# Fitting a nanobody to the loops of a PARCEL domain

A binding site made of loops poses a mixed chemical problem. Hydrophobic side chains lie beside polar ones and exposed backbone groups, so a binder must cover the greasy patches without burying polar atoms that lack a partner. Here the target is a PARCEL domain protein from Mycoplasma leachii, and the binder is a nanobody.

Target sequence: MFSKTKLFNGDITKWNISNVTSMRQMFQGAKGFKRSLSSWKPIKVTHAKDFRKDAESNIPKENLPKFSEEILKTL

Starting nanobody: QVQLVESGGGLVQAGGSLRLSCAASGSSFSLNIWGWYRQAPGKQRDFLAVIFRGDNTLYADSVKGRFTISRDNAKNTAYLQMNSLKVEDTAVYYCAAITFGPSIQEYWGQGTQVTVSS

All structures and all gains, losses and ties described here are computed estimates, not measurements. Residues are numbered sequentially along each chain, not by an antibody scheme.

Initially, the nanobody's CDR2 loop lies against target Trp15 and Met26, while CDR3 reaches target Leu7, Phe8 and the stretch from Phe27 to Phe33. Each variant carries substitutions in the nanobody and is compared with its parent, the best design so far.

## 1. Phe52Tyr and Ile104Thr

With Phe52Tyr in CDR2 and Ile104Thr in CDR3, the variant performs about as well as the parent in silico. Phe52 packs against target Ile12, Trp15 and Met26; tyrosine keeps only Met26 but hydrogen-bonds to the backbone of target Ser22. Thr104 likewise trades packing on target Gly32 and Phe33 for a bond to the Phe33 backbone. The pose shifts, and the new polar contacts may simply offset what is lost. The parent stays.

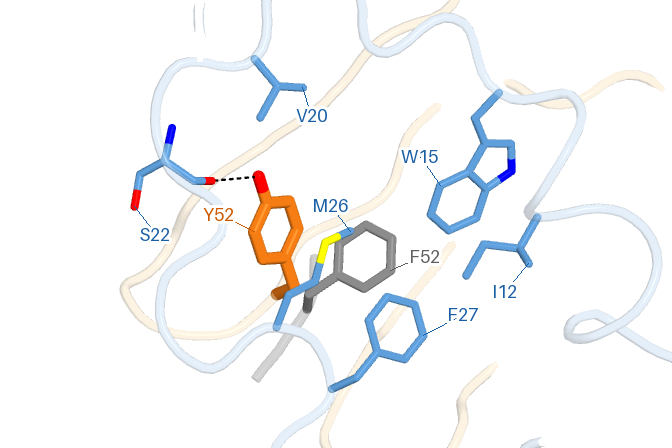
Phe52Tyr near target Trp15, Ser22 and Met26, with the old side chain gray, the new one orange and target residues blue. In every panel, a dashed line is a polar contact in that particular model; the description keeps to bonds found in a majority of the models.

## 2. Phe52Gln and Ile98Met

Combining Phe52Gln with Ile98Met in CDR3 makes the nanobody far less likely to bind, by the model. In the parent, Phe52 covers the patch around target Trp15, and Ile98 rests on target Leu7 and Phe8. The variant has no reliable docked structure. A polar amide and a more flexible chain may disturb both hydrophobic patches, but their effects cannot be separated.

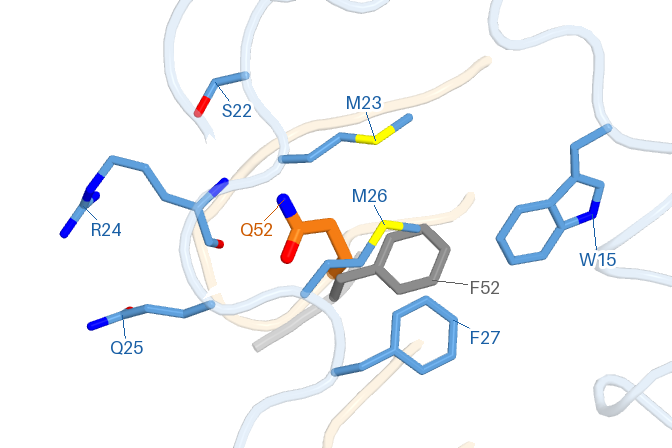
Phe52Gln with target Trp15, Met26 and Phe27.

## 3. Phe100Ile and Pro102Asn

The CDR3 pair Phe100Ile and Pro102Asn underperforms in silico. Phe100 packs on target Phe27, Gly29 and Ala30, whereas isoleucine reaches only Ala30. Asn102, like proline, only grazes target Lys31 and Gly32. Nanobody Gly101 gains a backbone bond to target Lys31, apparently too little to offset reduced packing or a looser loop.

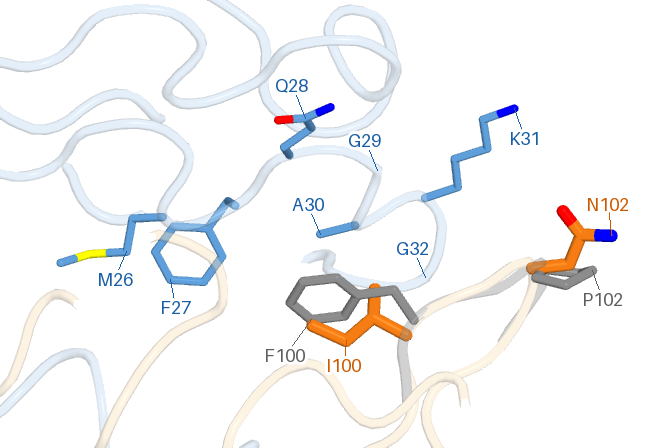
Phe100Ile and Pro102Asn beside target Phe27, Ala30, Lys31 and Gly32.

## 4. Asn56Gly and Phe100Arg

The variant carrying Asn56Gly in CDR2 and Phe100Arg is predicted to bind more weakly. Glycine gives up asparagine's packing on target Met26 and its hydrogen bonds to the backbone of target Ser22 and Arg24. Arg100 retains only target Gly29, suggesting that a charged chain suits the surface around Phe27 poorly. A new salt bridge between nanobody Asp55 and target Arg24 does not rescue the pair.

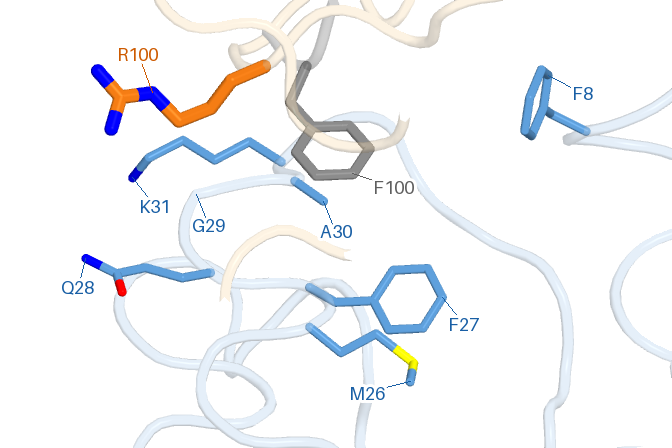
Phe100Arg near target Phe27, Gly29 and Ala30.

## 5. Leu58Asn and Ser103Thr

Leu58Asn in CDR2, together with Ser103Thr in CDR3, leaves the nanobody less likely to bind, by the model. Leu58 packs against target Trp15, Ile17 and Val20, while Ser103 merely brushes target Gly32. Neither replacement holds a steady contact, and framework Phe47 also leaves target Trp15. Losing leucine's hydrophobic packing is the likelier cause, though it is not tested alone here.

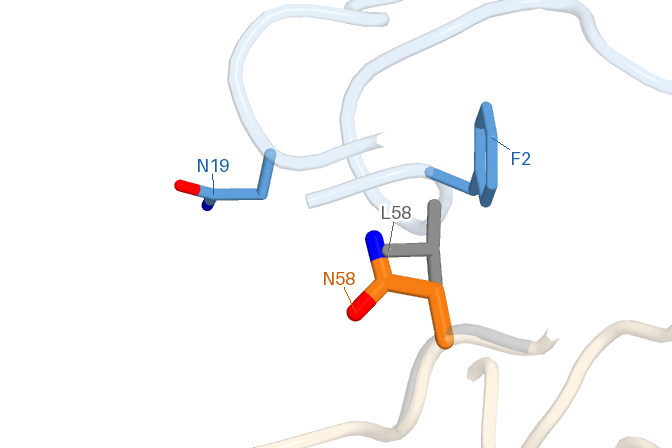
Leu58Asn, with the old binder laid onto the new pose and target Phe2 and Asn19 drawn.

## 6. Phe52Met

On its own, Phe52Met underperforms the parent in silico. Methionine keeps target Met26 but loses Ile12 and Trp15, and nanobody Arg53 and Asn56 lose hydrogen bonds to the target backbone. Since methionine is also hydrophobic, the site probably rewards the shape of a flat, rigid ring as well as its greasiness.

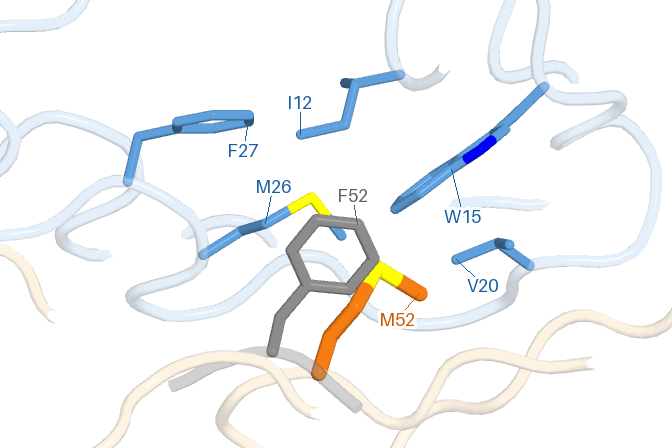
Phe52Met among target Ile12, Trp15 and Met26.

## 7. Arg53Tyr and Leu58Thr

Weaker binding is predicted for Arg53Tyr with Leu58Thr, both in CDR2. Tyr53 still packs on target Gln28 but lacks arginine's bond to its backbone. Thr58 makes no lasting contact, and as the pose shifts, nanobody Phe47 and Val50 come off target Trp15. As with asparagine, a small polar residue at 58 seems unable to replace leucine, although Tyr53 may share the cost.

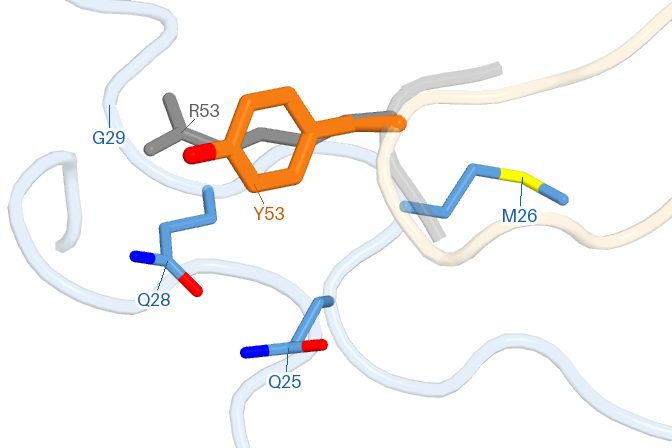
Arg53Tyr beside target Gln25 and Gln28.

## 8. Asn56Ala and Phe100Leu

Asn56Ala paired with Phe100Leu is predicted to bind more tightly. Alanine surrenders asparagine's hydrogen bonds and only skims target Val20, Ser22 and Met26. Leu100 keeps the packing on target Phe27 and Ala30, and its backbone now hydrogen-bonds to that of target Lys31 and Gly32. In CDR1, Asn32 gains a bond to the backbone of target Gln28.

Leucine, smaller than phenylalanine and branched farther from the backbone than isoleucine, may let the loops settle together while preserving hydrophobic contact. Neither substitution is isolated, so the credit belongs to the pair. Both are carried into the new parent.

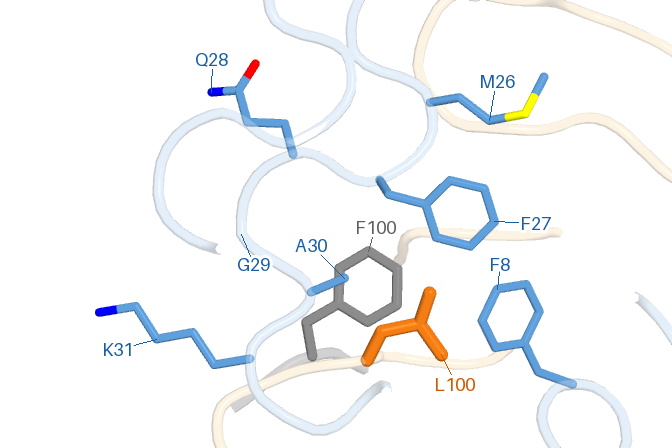
Phe100Leu near target Phe27, Ala30 and Lys31.

## 9. Pro102Asn and Glu106Ala

Introducing Pro102Asn and Glu106Ala into CDR3 makes binding less likely, by the model. Position 102 remains at the fringe of target Lys31 and Gly32. Glu106 packs on target Leu7 and hydrogen-bonds to its backbone, whereas alanine only packs on target Phe8. A methyl group cannot replace a carboxylate as an acceptor, which may explain the decline, but losing proline could also matter.

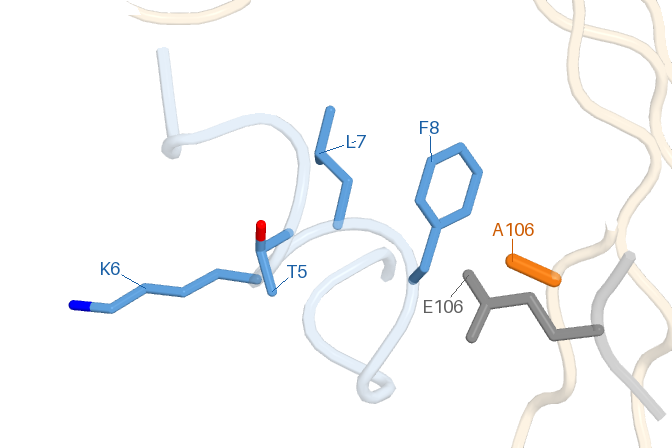
Glu106Ala beside target Lys6, Leu7 and Phe8.

## 10. Arg53Leu

The single substitution Arg53Leu outperforms the parent in silico. Arginine here packs on target Gln25 and Gln28 without hydrogen-bonding to either, and leucine keeps only Gln28, so the contacts alone do not explain the gain. Plausibly, leucine covers the glutamine without the cost of partly burying a flexible, unpaired charge. Leu53 joins Ala56 and Leu100 in the parent.

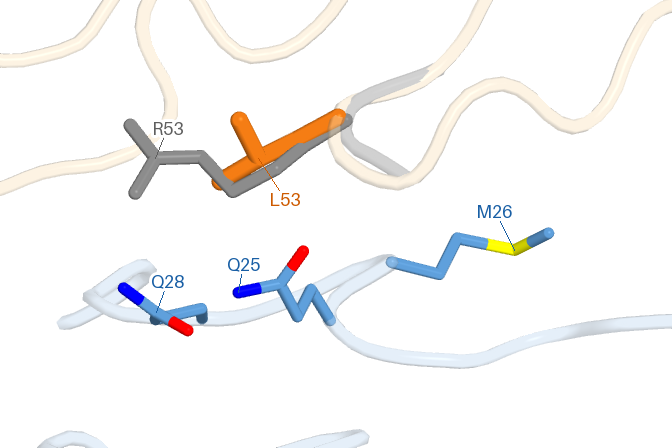
Arg53Leu with target Gln25, Met26 and Gln28.

## 11. Ile33Tyr and Ala56Tyr

With Ile33Tyr in CDR1 and Ala56Tyr, the nanobody is far less likely to bind, by the model. In the parent, Ile33 packs on target Phe8, and Ala56 sits lightly against target Val20, Ser22 and Met26. No dependable pose emerges for the variant. Either ring may be too bulky for its place.

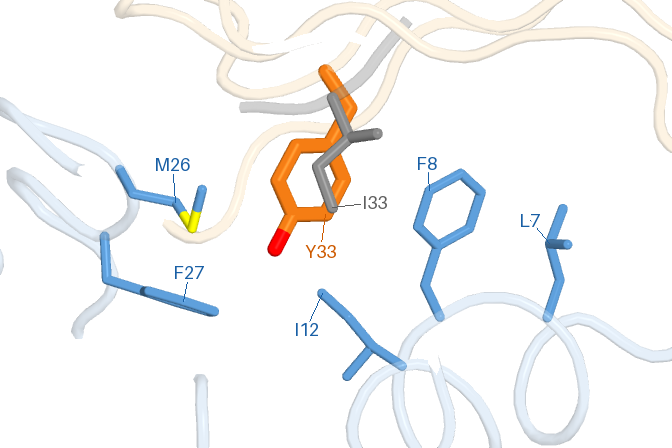
Ile33Tyr near target Leu7, Phe8 and Ile12.

## 12. Gly54Trp

Gly54Trp, in CDR2, is predicted to bind much more weakly. Glycine hardly meets target Arg24 and Gln25, while tryptophan packs on Arg24. Farther away, nanobody Leu100 loses a backbone bond that the parent makes to target Phe33, though Gly101 gains one to target Gly32. These changes do not readily account for so large a drop.

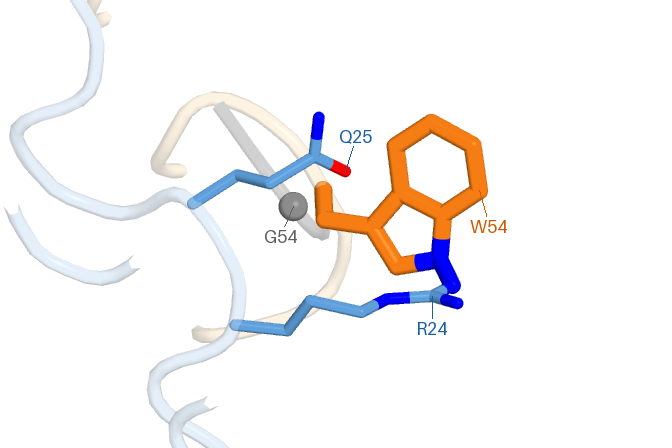
Gly54Trp beside target Arg24 and Gln25.

## 13. Gly54Tyr

Gly54Tyr underperforms by a wide margin in silico. Tyrosine packs on target Arg24 and Gln25 and hydrogen-bonds to Arg24, while framework Trp108 loses its contact with target Leu7. Both aromatic residues thus add local contacts yet fare much worse than glycine. The CDR2 turn may need a backbone conformation that glycine adopts easily, or may lack room for a ring.

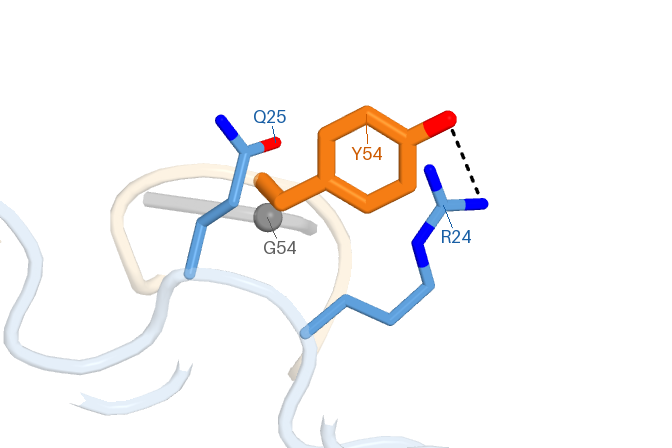
Gly54Tyr with target Arg24 and Gln25.

## 14. Asn32Ser and Pro102Asp

For Asn32Ser with Pro102Asp, the prediction is weaker binding. The shorter serine loses asparagine's bond to the backbone of target Gln28, and aspartate loses the backbone bond that Pro102 now makes with target Gly32. Nanobody Leu100 also gives up its backbone bonds to target Lys31, Gly32 and Phe33, with Gly101 partly taking over. Proline may hold CDR3 in register, though it is never replaced alone.

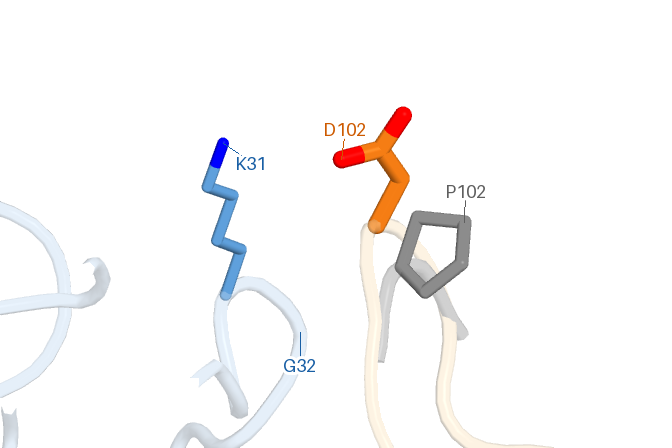
Pro102Asp next to target Lys31 and Gly32.

## 15. Phe52Leu and Ser103Lys

Together, Phe52Leu and Ser103Lys are predicted to weaken binding sharply. Leucine packs on target Trp15 and Met26, as phenylalanine does in this parent. Lys103 lacks serine's light touch on target Gly32, and nanobody Leu100 loses its bond to target Phe33. The contacts leave the size of the loss unexplained; a poorer fit at 52 or the added charge could contribute.

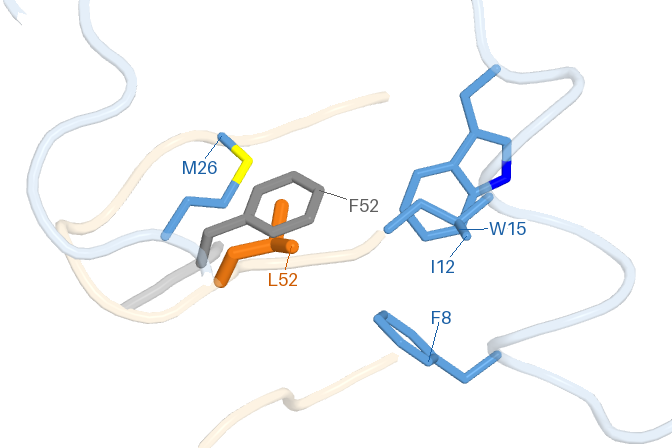
Phe52Leu among target Ile12, Trp15 and Met26.

## 16. Leu58Pro

Leu58Pro alone is less likely to bind than the parent, by the model. Proline keeps target Trp15 but loses Ile17, and nanobody Leu100 again loses its bond to target Phe33. New framework contacts, including a hydrogen bond from Tyr37 to target Asp11, do not compensate. Like asparagine and threonine, proline appears unable to span the patch that leucine covers.

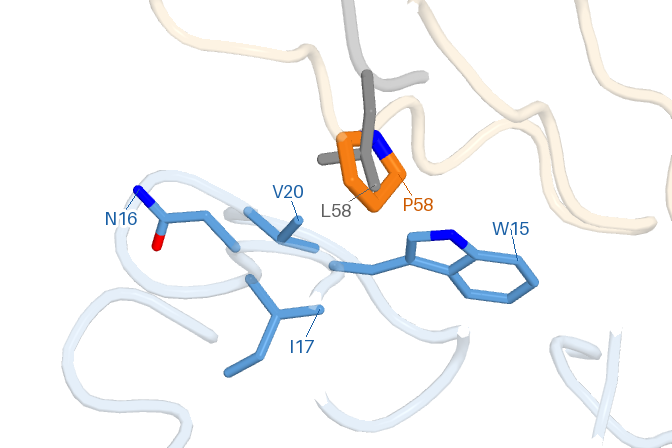
Leu58Pro near target Trp15, Ile17 and Val20.

## What the target asks of a binder

The best design is variant 10, carrying Arg53Leu, Asn56Ala and Phe100Leu. It far outperforms the starting nanobody in silico, although its modelled interface is only moderately certain.

Final nanobody: QVQLVESGGGLVQAGGSLRLSCAASGSSFSLNIWGWYRQAPGKQRDFLAVIFLGDATLYADSVKGRFTISRDNAKNTAYLQMNSLKVEDTAVYYCAAITLGPSIQEYWGQGTQVTVSS

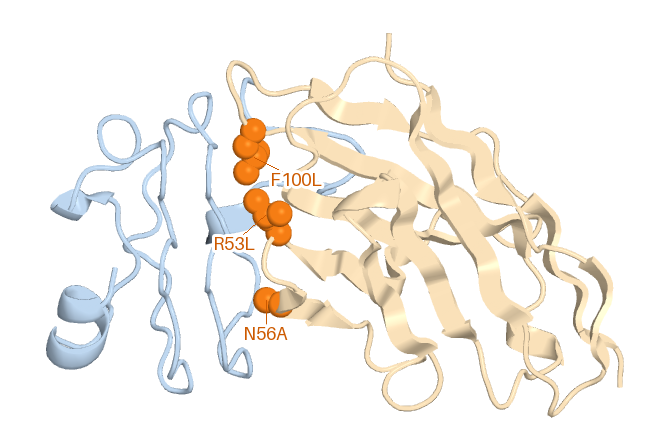
The whole final complex, with the target pale blue, the binder pale orange and the side chains at 53, 56 and 100 as orange spheres.

The predictions favor well-fitted hydrophobic side chains over the target's greasy patches. Around target Trp15, Met26 and Ile17, that means nanobody Val50, an aromatic ring at 52 and leucine at 58. Target Leu7 and Phe8 are covered by nanobody Ile33 and Ile98, with help from framework Tyr37 and Trp108. Leucine is preferred to arginine at 53, against target Gln28, and leucine at 100, paired with alanine at 56, suits target Phe27, Ala30 and Phe33.

The favored hydrogen bonds go to the target's backbone. Nanobody Asn32 meets target Gln28, Glu106 meets target Lys6 and Leu7, and the main chain of Leu100 and Pro102 pairs with the target loop from Lys31 to Phe33.

The model argues against large rings in place of nanobody Gly54, nonaromatic residues at 52 and proline at 58. With less certainty, because the substitutions come in pairs, it also disfavors polar residues at 58, arginine or isoleucine at 100, tyrosines at 33 and 56, and removal of Pro102 or Glu106. On this surface, added contacts alone are a poor guide to predicted binding, and preserving the fit of the loops appears to matter more.